# Reshaping an antibody against a fungal DNA-binding domain

A lysine in a loop of the target lay where the two chains of an antibody Fv met, with heavy-chain aromatic rings against it and a light-chain aspartate answering its charge. The target was a methylated-DNA-[protein]-cysteine S-methyltransferase DNA binding domain-containing protein from Pezizomycotina, possibly just one domain of it.

Target sequence: MPRTDEAEWWFNAVYEAVREIPPGCVTSYGHIALLLGYPKRPRQVGVCLKHLPAEEGEDFFHSGNVPWQRVVNSKGMVSHRGPGSAERQAEALRAEGVEVQSDSMGEFYVDVARYGWFPDRLPSEVLEEDAEEEEEV

Starting antibody: VH: QVQLVQSGAEVKKPGASVKVSCKAFGYISIEQYFHWVRQAPGQGLEWVGWIVMHYDPIRYAQKFQGRVTMTRDTSISTAYMELSRLRSDDTAVYYCARADSDYDEVEISWGQGTMVTVSS VL: DIQMTQSPSSVSASVGDRVTIACQASQYIGDNLNWYQQRPGKAPQLLIYAADILQSGVPSRFSGSGSGTDFTLTINSLQPEDFATYYCQQDYSDEDTFGGGTKLEIK

Co-folded model of the target and the binder:
């Protein structure tokens, strides 16, 4: 479906925020939403990740440059974003050295206490503030 | 499953304040937030505000700006709503609701409600 | 702030009937529209979120539709437990505004 200007802004903002998650870490849909100033939009973060284009196309943001695997739900569970997506996410996380456990129901979990990344602000926002302070001197 | 238990009913005079508590039992995610919603007798639902348990954002409905204060005590998993300068049309059941929305599911738990009666 | 207008304010229907409830937002809210059911003396319960997604455990006779500003809750083949008050609520903005409610009464 065609995106409105507001929807396109949201998709780009989410992808940029997800790119700031460090390797070997995870965060939640809710925390990305909180960092963007819209704490009530965790579902809309997930929609962006579900629709992330494959690397082979011409899209600026794609599965090769947005670390989509680093976002889990608030309980540390790997979500189902489409057929086979949870298995692919678990594999991608393990390739980064993140331990992913599975239960008797076949669901995948990450220990958020060990691997969680929950800053108060995006690193890019901190860097912009430092640069602005240097220019004012 | 999260359960929310609110403080007991209150009877207040006009001009007083009331502070309602809402204690959560069960798993608490770090990005969860609590809504306060009231309902006057025979009337509809009215949103009062929300507060994030572990972070600073708070929002109040414009109607209550200046009269409502929401706080929390994370050590006991409890959210509070205080309404000041009470008047008779503040008589209502006050609900807390805890929301924890994820991409693939939504969890909302409601407290039992706290009746606040404002009468002379 | 975003105002939510529900119609009708009440409706009388019989078991087995189909009922449609409308909700209109004062500005664009995308699909950020929730539907709640409230039985007398009880806290509200979420039925539908994101305009058309049923909450876990909600019977399939409930459905939601719409986007942008105009939304509809439909209840097919009413059951005795469906006689309650229904509220729409937007969560697009920082304020979670409710509609005025629609009371569904047994005829």

All structures and binding effects here were computed, and none was tested experimentally. H: and L: mark the antibody's heavy and light chains, target residues have no prefix, and numbering is sequential along each chain. Each trial was compared with its parent, the best design up to that point.

## Trial 1

H:Y27V, in CDR-H1, left predicted binding about the same. Valine gave up the tyrosine's hydrogen bond to the S74 backbone and its contact with K75. New backbone hydrogen bonds at target H31 and P39 may have compensated. The parent was retained.

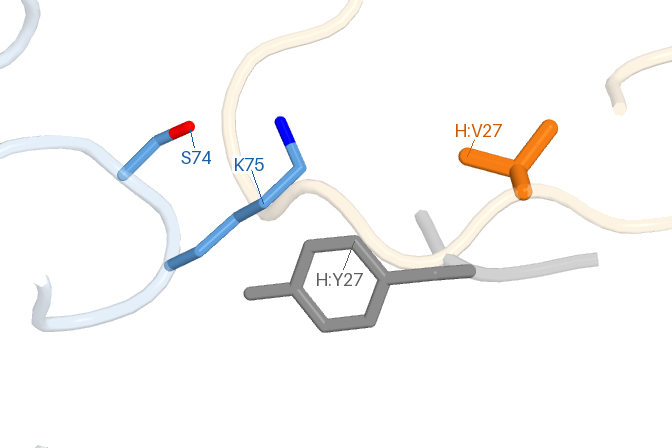
H:Y27V is shown near S74 and K75, with the old side chain gray, the new one orange and target residues blue. The close-ups each come from a single predicted structure, whose polar contacts are dashed; the text counts only contacts that most of the models share.

## Trial 2

Together, H:E31V, H:Y103E, L:I53K and L:D91E were expected to hurt and were dropped. In the parent, H:E31 hydrogen-bonded to S28, and H:Y103 rested against Y29, G46, K50 and R81, while the light-chain positions made little contact. The variant could not be placed reliably, leaving the cause unclear.

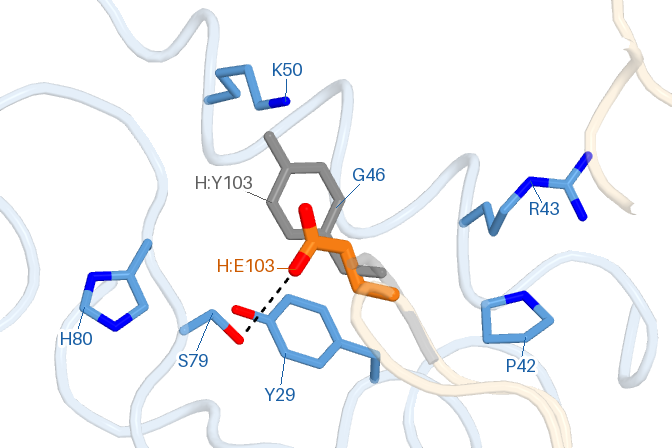
H:Y103E is shown with target Y29, G46 and K50.

## Trial 3

H:S101Y, in CDR-H3, was predicted to boost binding. Serine and tyrosine both lay against P42, but a broad ring probably covered the proline's nonpolar surface better. H:Y33 also gained contact with P39. This design became the parent.

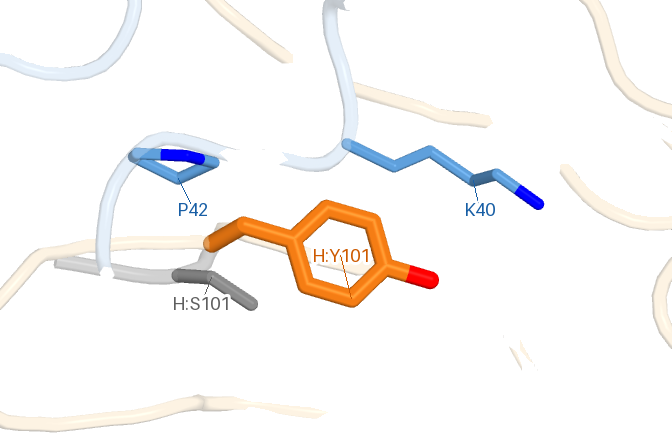
H:S101Y appears beside target K40 and P42.

## Trial 4

H:D100N with L:D96L gave a far poorer predicted binder, which was discarded. H:D100 had only grazed S74 and K75, whereas L:D96, in CDR-L3, had formed a salt bridge with K40. Leaving that lysine unpaired was a plausible cause, though no dependable model of the complex emerged.

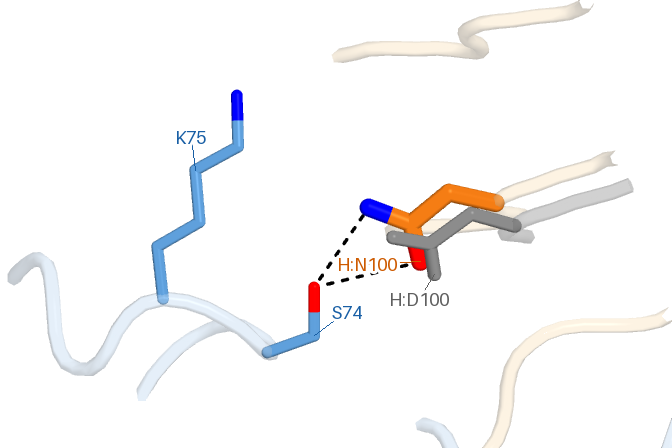
H:D100N is drawn with target S74 and K75.

## Trial 5

Pairing H:Y27R with H:Y103E was predicted to diminish binding sharply, so the parent stayed. H:Y27 had no persistent contact in this parent, while H:Y103, in CDR-H3, nestled among Y29, R43, G46, S79 and R81. That made the second swap the likelier culprit, but the variant's position on the target was uncertain.

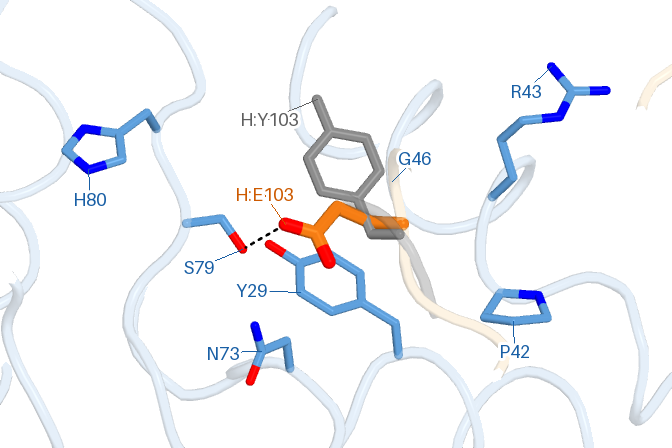
H:Y103E appears with target Y29, R43 and S79.

## Trial 6

H:Y27L, H:Y103F, L:Y92F and L:D94L made a poorer predicted binder and were not kept. H:F103 preserved the tyrosine's contacts except R81, and L:F92 lost the hydrogen bond to E6. Neither leucine engaged much, and H:D104 lost its bond to S79. The missing tyrosine hydroxyls may have mattered, though neither was removed alone.

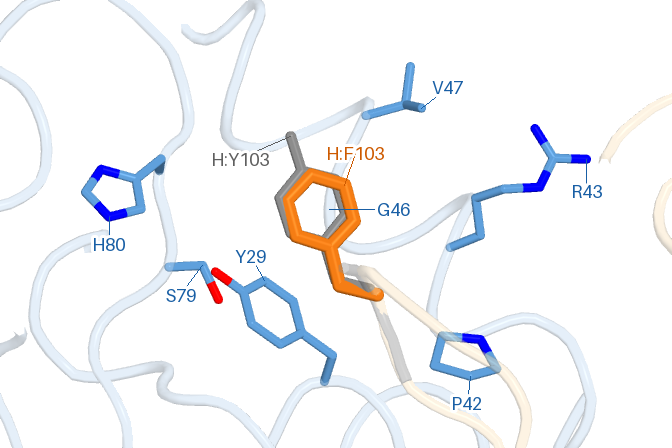
H:Y103F is shown among target Y29, R43, G46 and S79.

## Trial 7

On its own, H:Y103E was expected to hurt badly, and it was rejected. Glutamate still met Y29 and hydrogen-bonded to S79, but let go of R43, G46 and R81. Other residues' contacts with L34, S79 and K75 also vanished. Despite its arginines, this patch apparently preferred a broad ring to a negative charge.

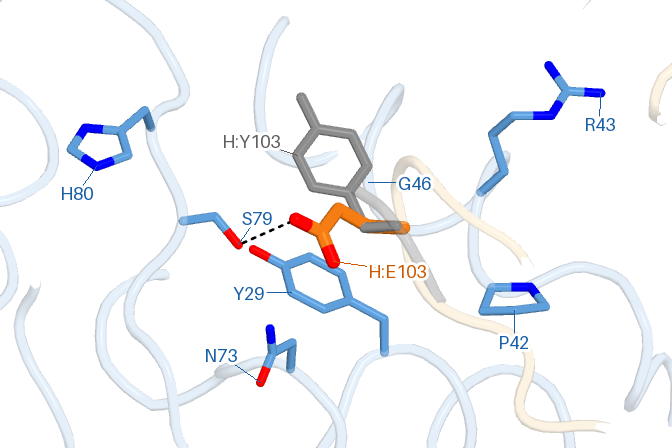
H:Y103E is drawn beside target Y29, R43, G46 and S79.

## Trial 8

H:Y33T plus H:D100H produced a better predicted binder, and both were carried forward. Histidine hydrogen-bonded to S74, which the parent's aspartate had only brushed. The smaller threonine largely withdrew from P39, and H:V52 took up contact there. These gains seemingly outweighed lost polar links to K40, K75 and S79, although neither swap could be credited separately.

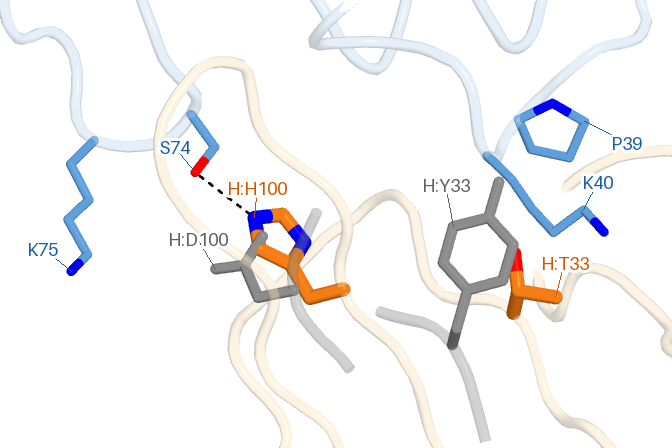
H:Y33T and H:D100H appear with target P39, K40, S74 and K75.

## Trial 9

The combination of H:T33N, H:H100Y, H:Y103E and H:E105S was predicted to diminish binding, and the parent stood. H:Y100 kept the S74 hydrogen bond, and H:N33 remained marginal at P39. The damage more likely came from H:E103 leaving R43 and G46, or from losing the salt bridge between H:E105 and K75.

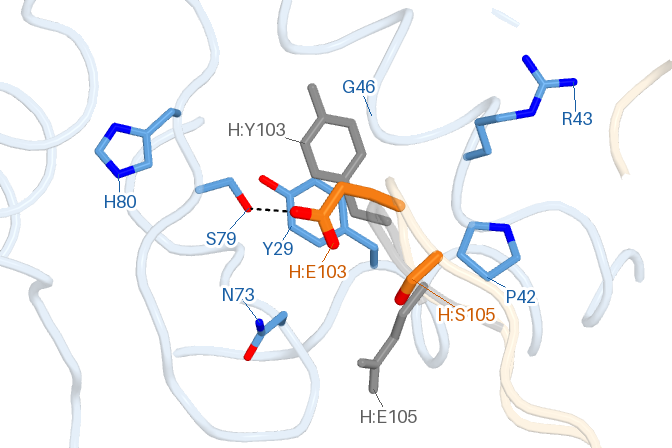
H:Y103E and H:E105S are shown with target Y29, R43 and S79.

## Trial 10

L:D94E, in CDR-L3, was expected to make little difference and was not adopted. Both acids merely skimmed Y38, so the extra length found no new partner.

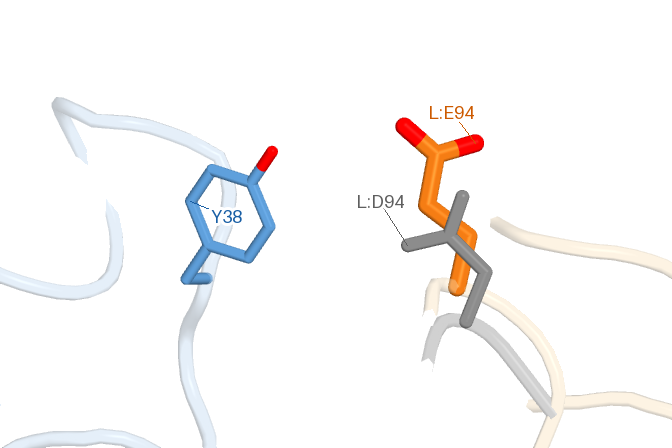
L:D94E appears beside target Y38.

## Trial 11

H:S29F, H:E31V, H:M53F and L:N32A were together expected to help, and all entered the parent. Valine traded hydrogen bonds to target S28 and H31 for faint contact with G30, H31 and L34. Alanine dropped a hydrogen bond to Q44, and neither phenylalanine consistently reached the target. The contacts did not explain the gain.

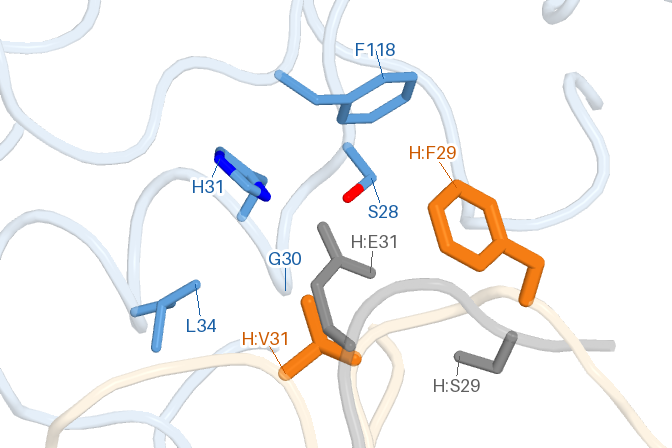
H:E31V and H:S29F are drawn with target S28, G30, H31, L34 and F118.

## Trial 12

With H:P57A and H:Y103E, the design was a poorer predicted binder and was set aside. Alanine lost the proline's nonpolar contact with L34, and glutamate again abandoned R43, G46 and R81. Fresh contacts from H:F29 to S74 and from H:Y55 to D120 apparently could not compensate.

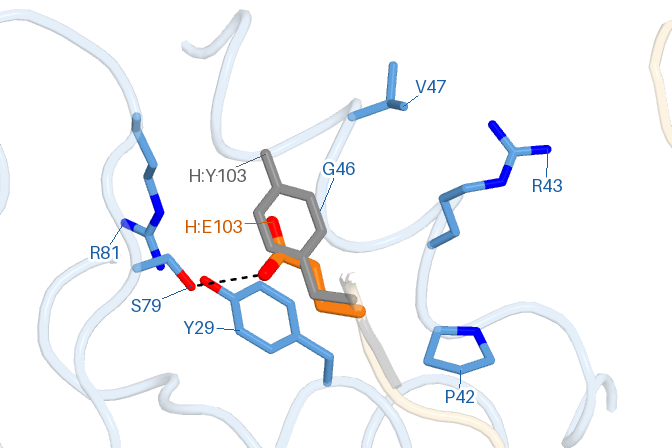
H:Y103E is shown among target Y29, R43, S79 and R81.

## Trial 13

H:I30L and H:E105S were jointly predicted to boost binding, giving a new parent. Leucine, branched differently from isoleucine, reached F118 from CDR-H1, and neighboring H:V31 settled against L34. H:E105 no longer held the target in the parent, and serine added no contact. Better nonpolar fit was a likely explanation, though the swaps were not separated.

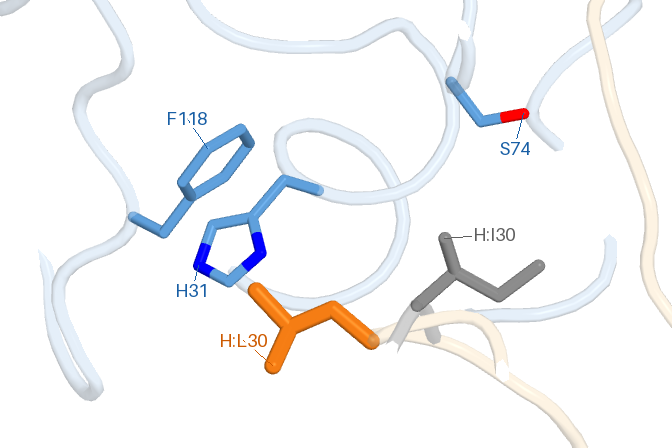
H:I30L appears with target H31, S74 and F118.

## Trial 14

H:W50H, H:Y101V, L:Y92E and L:S93R were expected to hurt severely, and none was kept. Replacing the large rings removed close packing against P39 and K40, although valine still met P42. L:E92 gained a salt bridge with R41, but the light chain's backbone hydrogen bonds to K40 and R41 disappeared. The loosened hold around K40 probably outweighed the new charge pair.

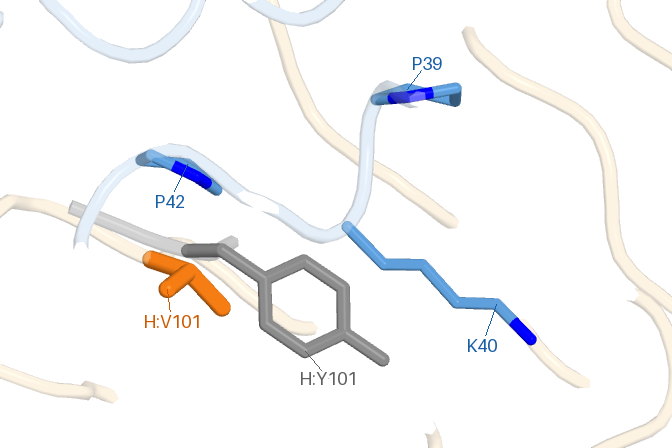
H:Y101V is drawn beside target P39, K40 and P42.

## Trial 15

The reversion H:F53M, combined with H:Y103E, was predicted to diminish binding, leaving the parent in place. Neither H:F53 nor H:M53 engaged the target. Glutamate once more forfeited R43, G46 and R81, the likely main cost, while H:W50 and L:S93 lost their hold on K40.

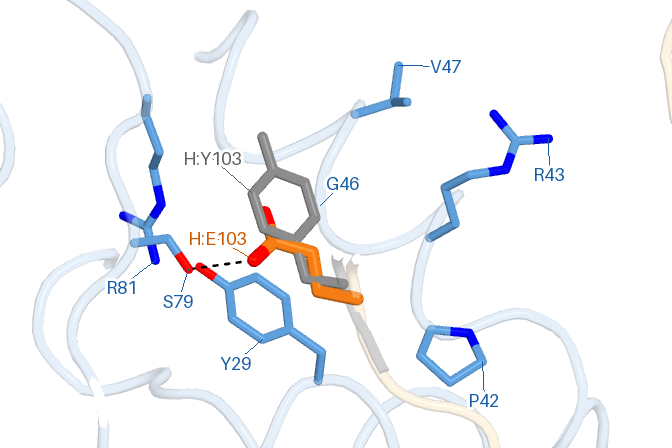
H:Y103E appears among target Y29, R43, G46 and R81.

## What the predictions favored

The best design came from trial 13 and was a far better predicted binder than the start. It carried H:S29F, H:I30L, H:E31V, H:Y33T, H:M53F, H:D100H, H:S101Y, H:E105S and L:N32A.

Final antibody: VH: QVQLVQSGAEVKKPGASVKVSCKAFGYIFLVQTFHWVRQAPGQGLEWVGWIVFHYDPIRYAQKFQGRVTMTRDTSISTAYMELSRLRSDDTAVYYCARAHYDYDSVEISWGQGTMVTVSS VL: DIQMTQSPSSVSASVGDRVTIACQASQYIGDALNWYQQRPGKAPQLLIYAADILQSGVPSRFSGSGSGTDFTLTINSLQPEDFATYYCQQDYSDEDTFGGGTKLEIK

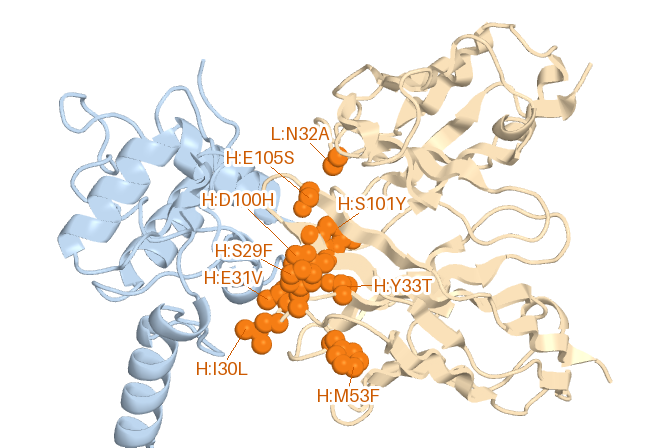
The final complex shows the target in pale blue, the binder in pale orange and side chains changed from the start as orange spheres.

The predictions favored tyrosines in CDR-H3: H:Y101 against K40 and P42, and H:Y103 among Y29, R43, G46, S79 and R81. Single swaps supported both. Beside them, polar H:H100 and H:D102 hydrogen-bonded to S74.

Support for the rest came from grouped swaps and the final model. Nonpolar or aromatic side chains suited the surface around L34, P39 and F118, covered by H:L30, H:V31, H:W50, H:V52, H:Y55 and H:P57, while H:F29 lay against S74 and K75. The light chain supplied acids, with L:D31 pairing with R43 and L:D96 with K40, plus backbone hydrogen bonds from L:Y92 and L:S93.

Above all, the predictions argued against glutamate in place of H:Y103. Less directly, they disfavored shrinking the rings around K40, removing its acidic partner, or stripping the hydroxyls from H:Y103 and L:Y92. Although this site was rich in positive charge, trading its aromatic partners for acids was not expected to help.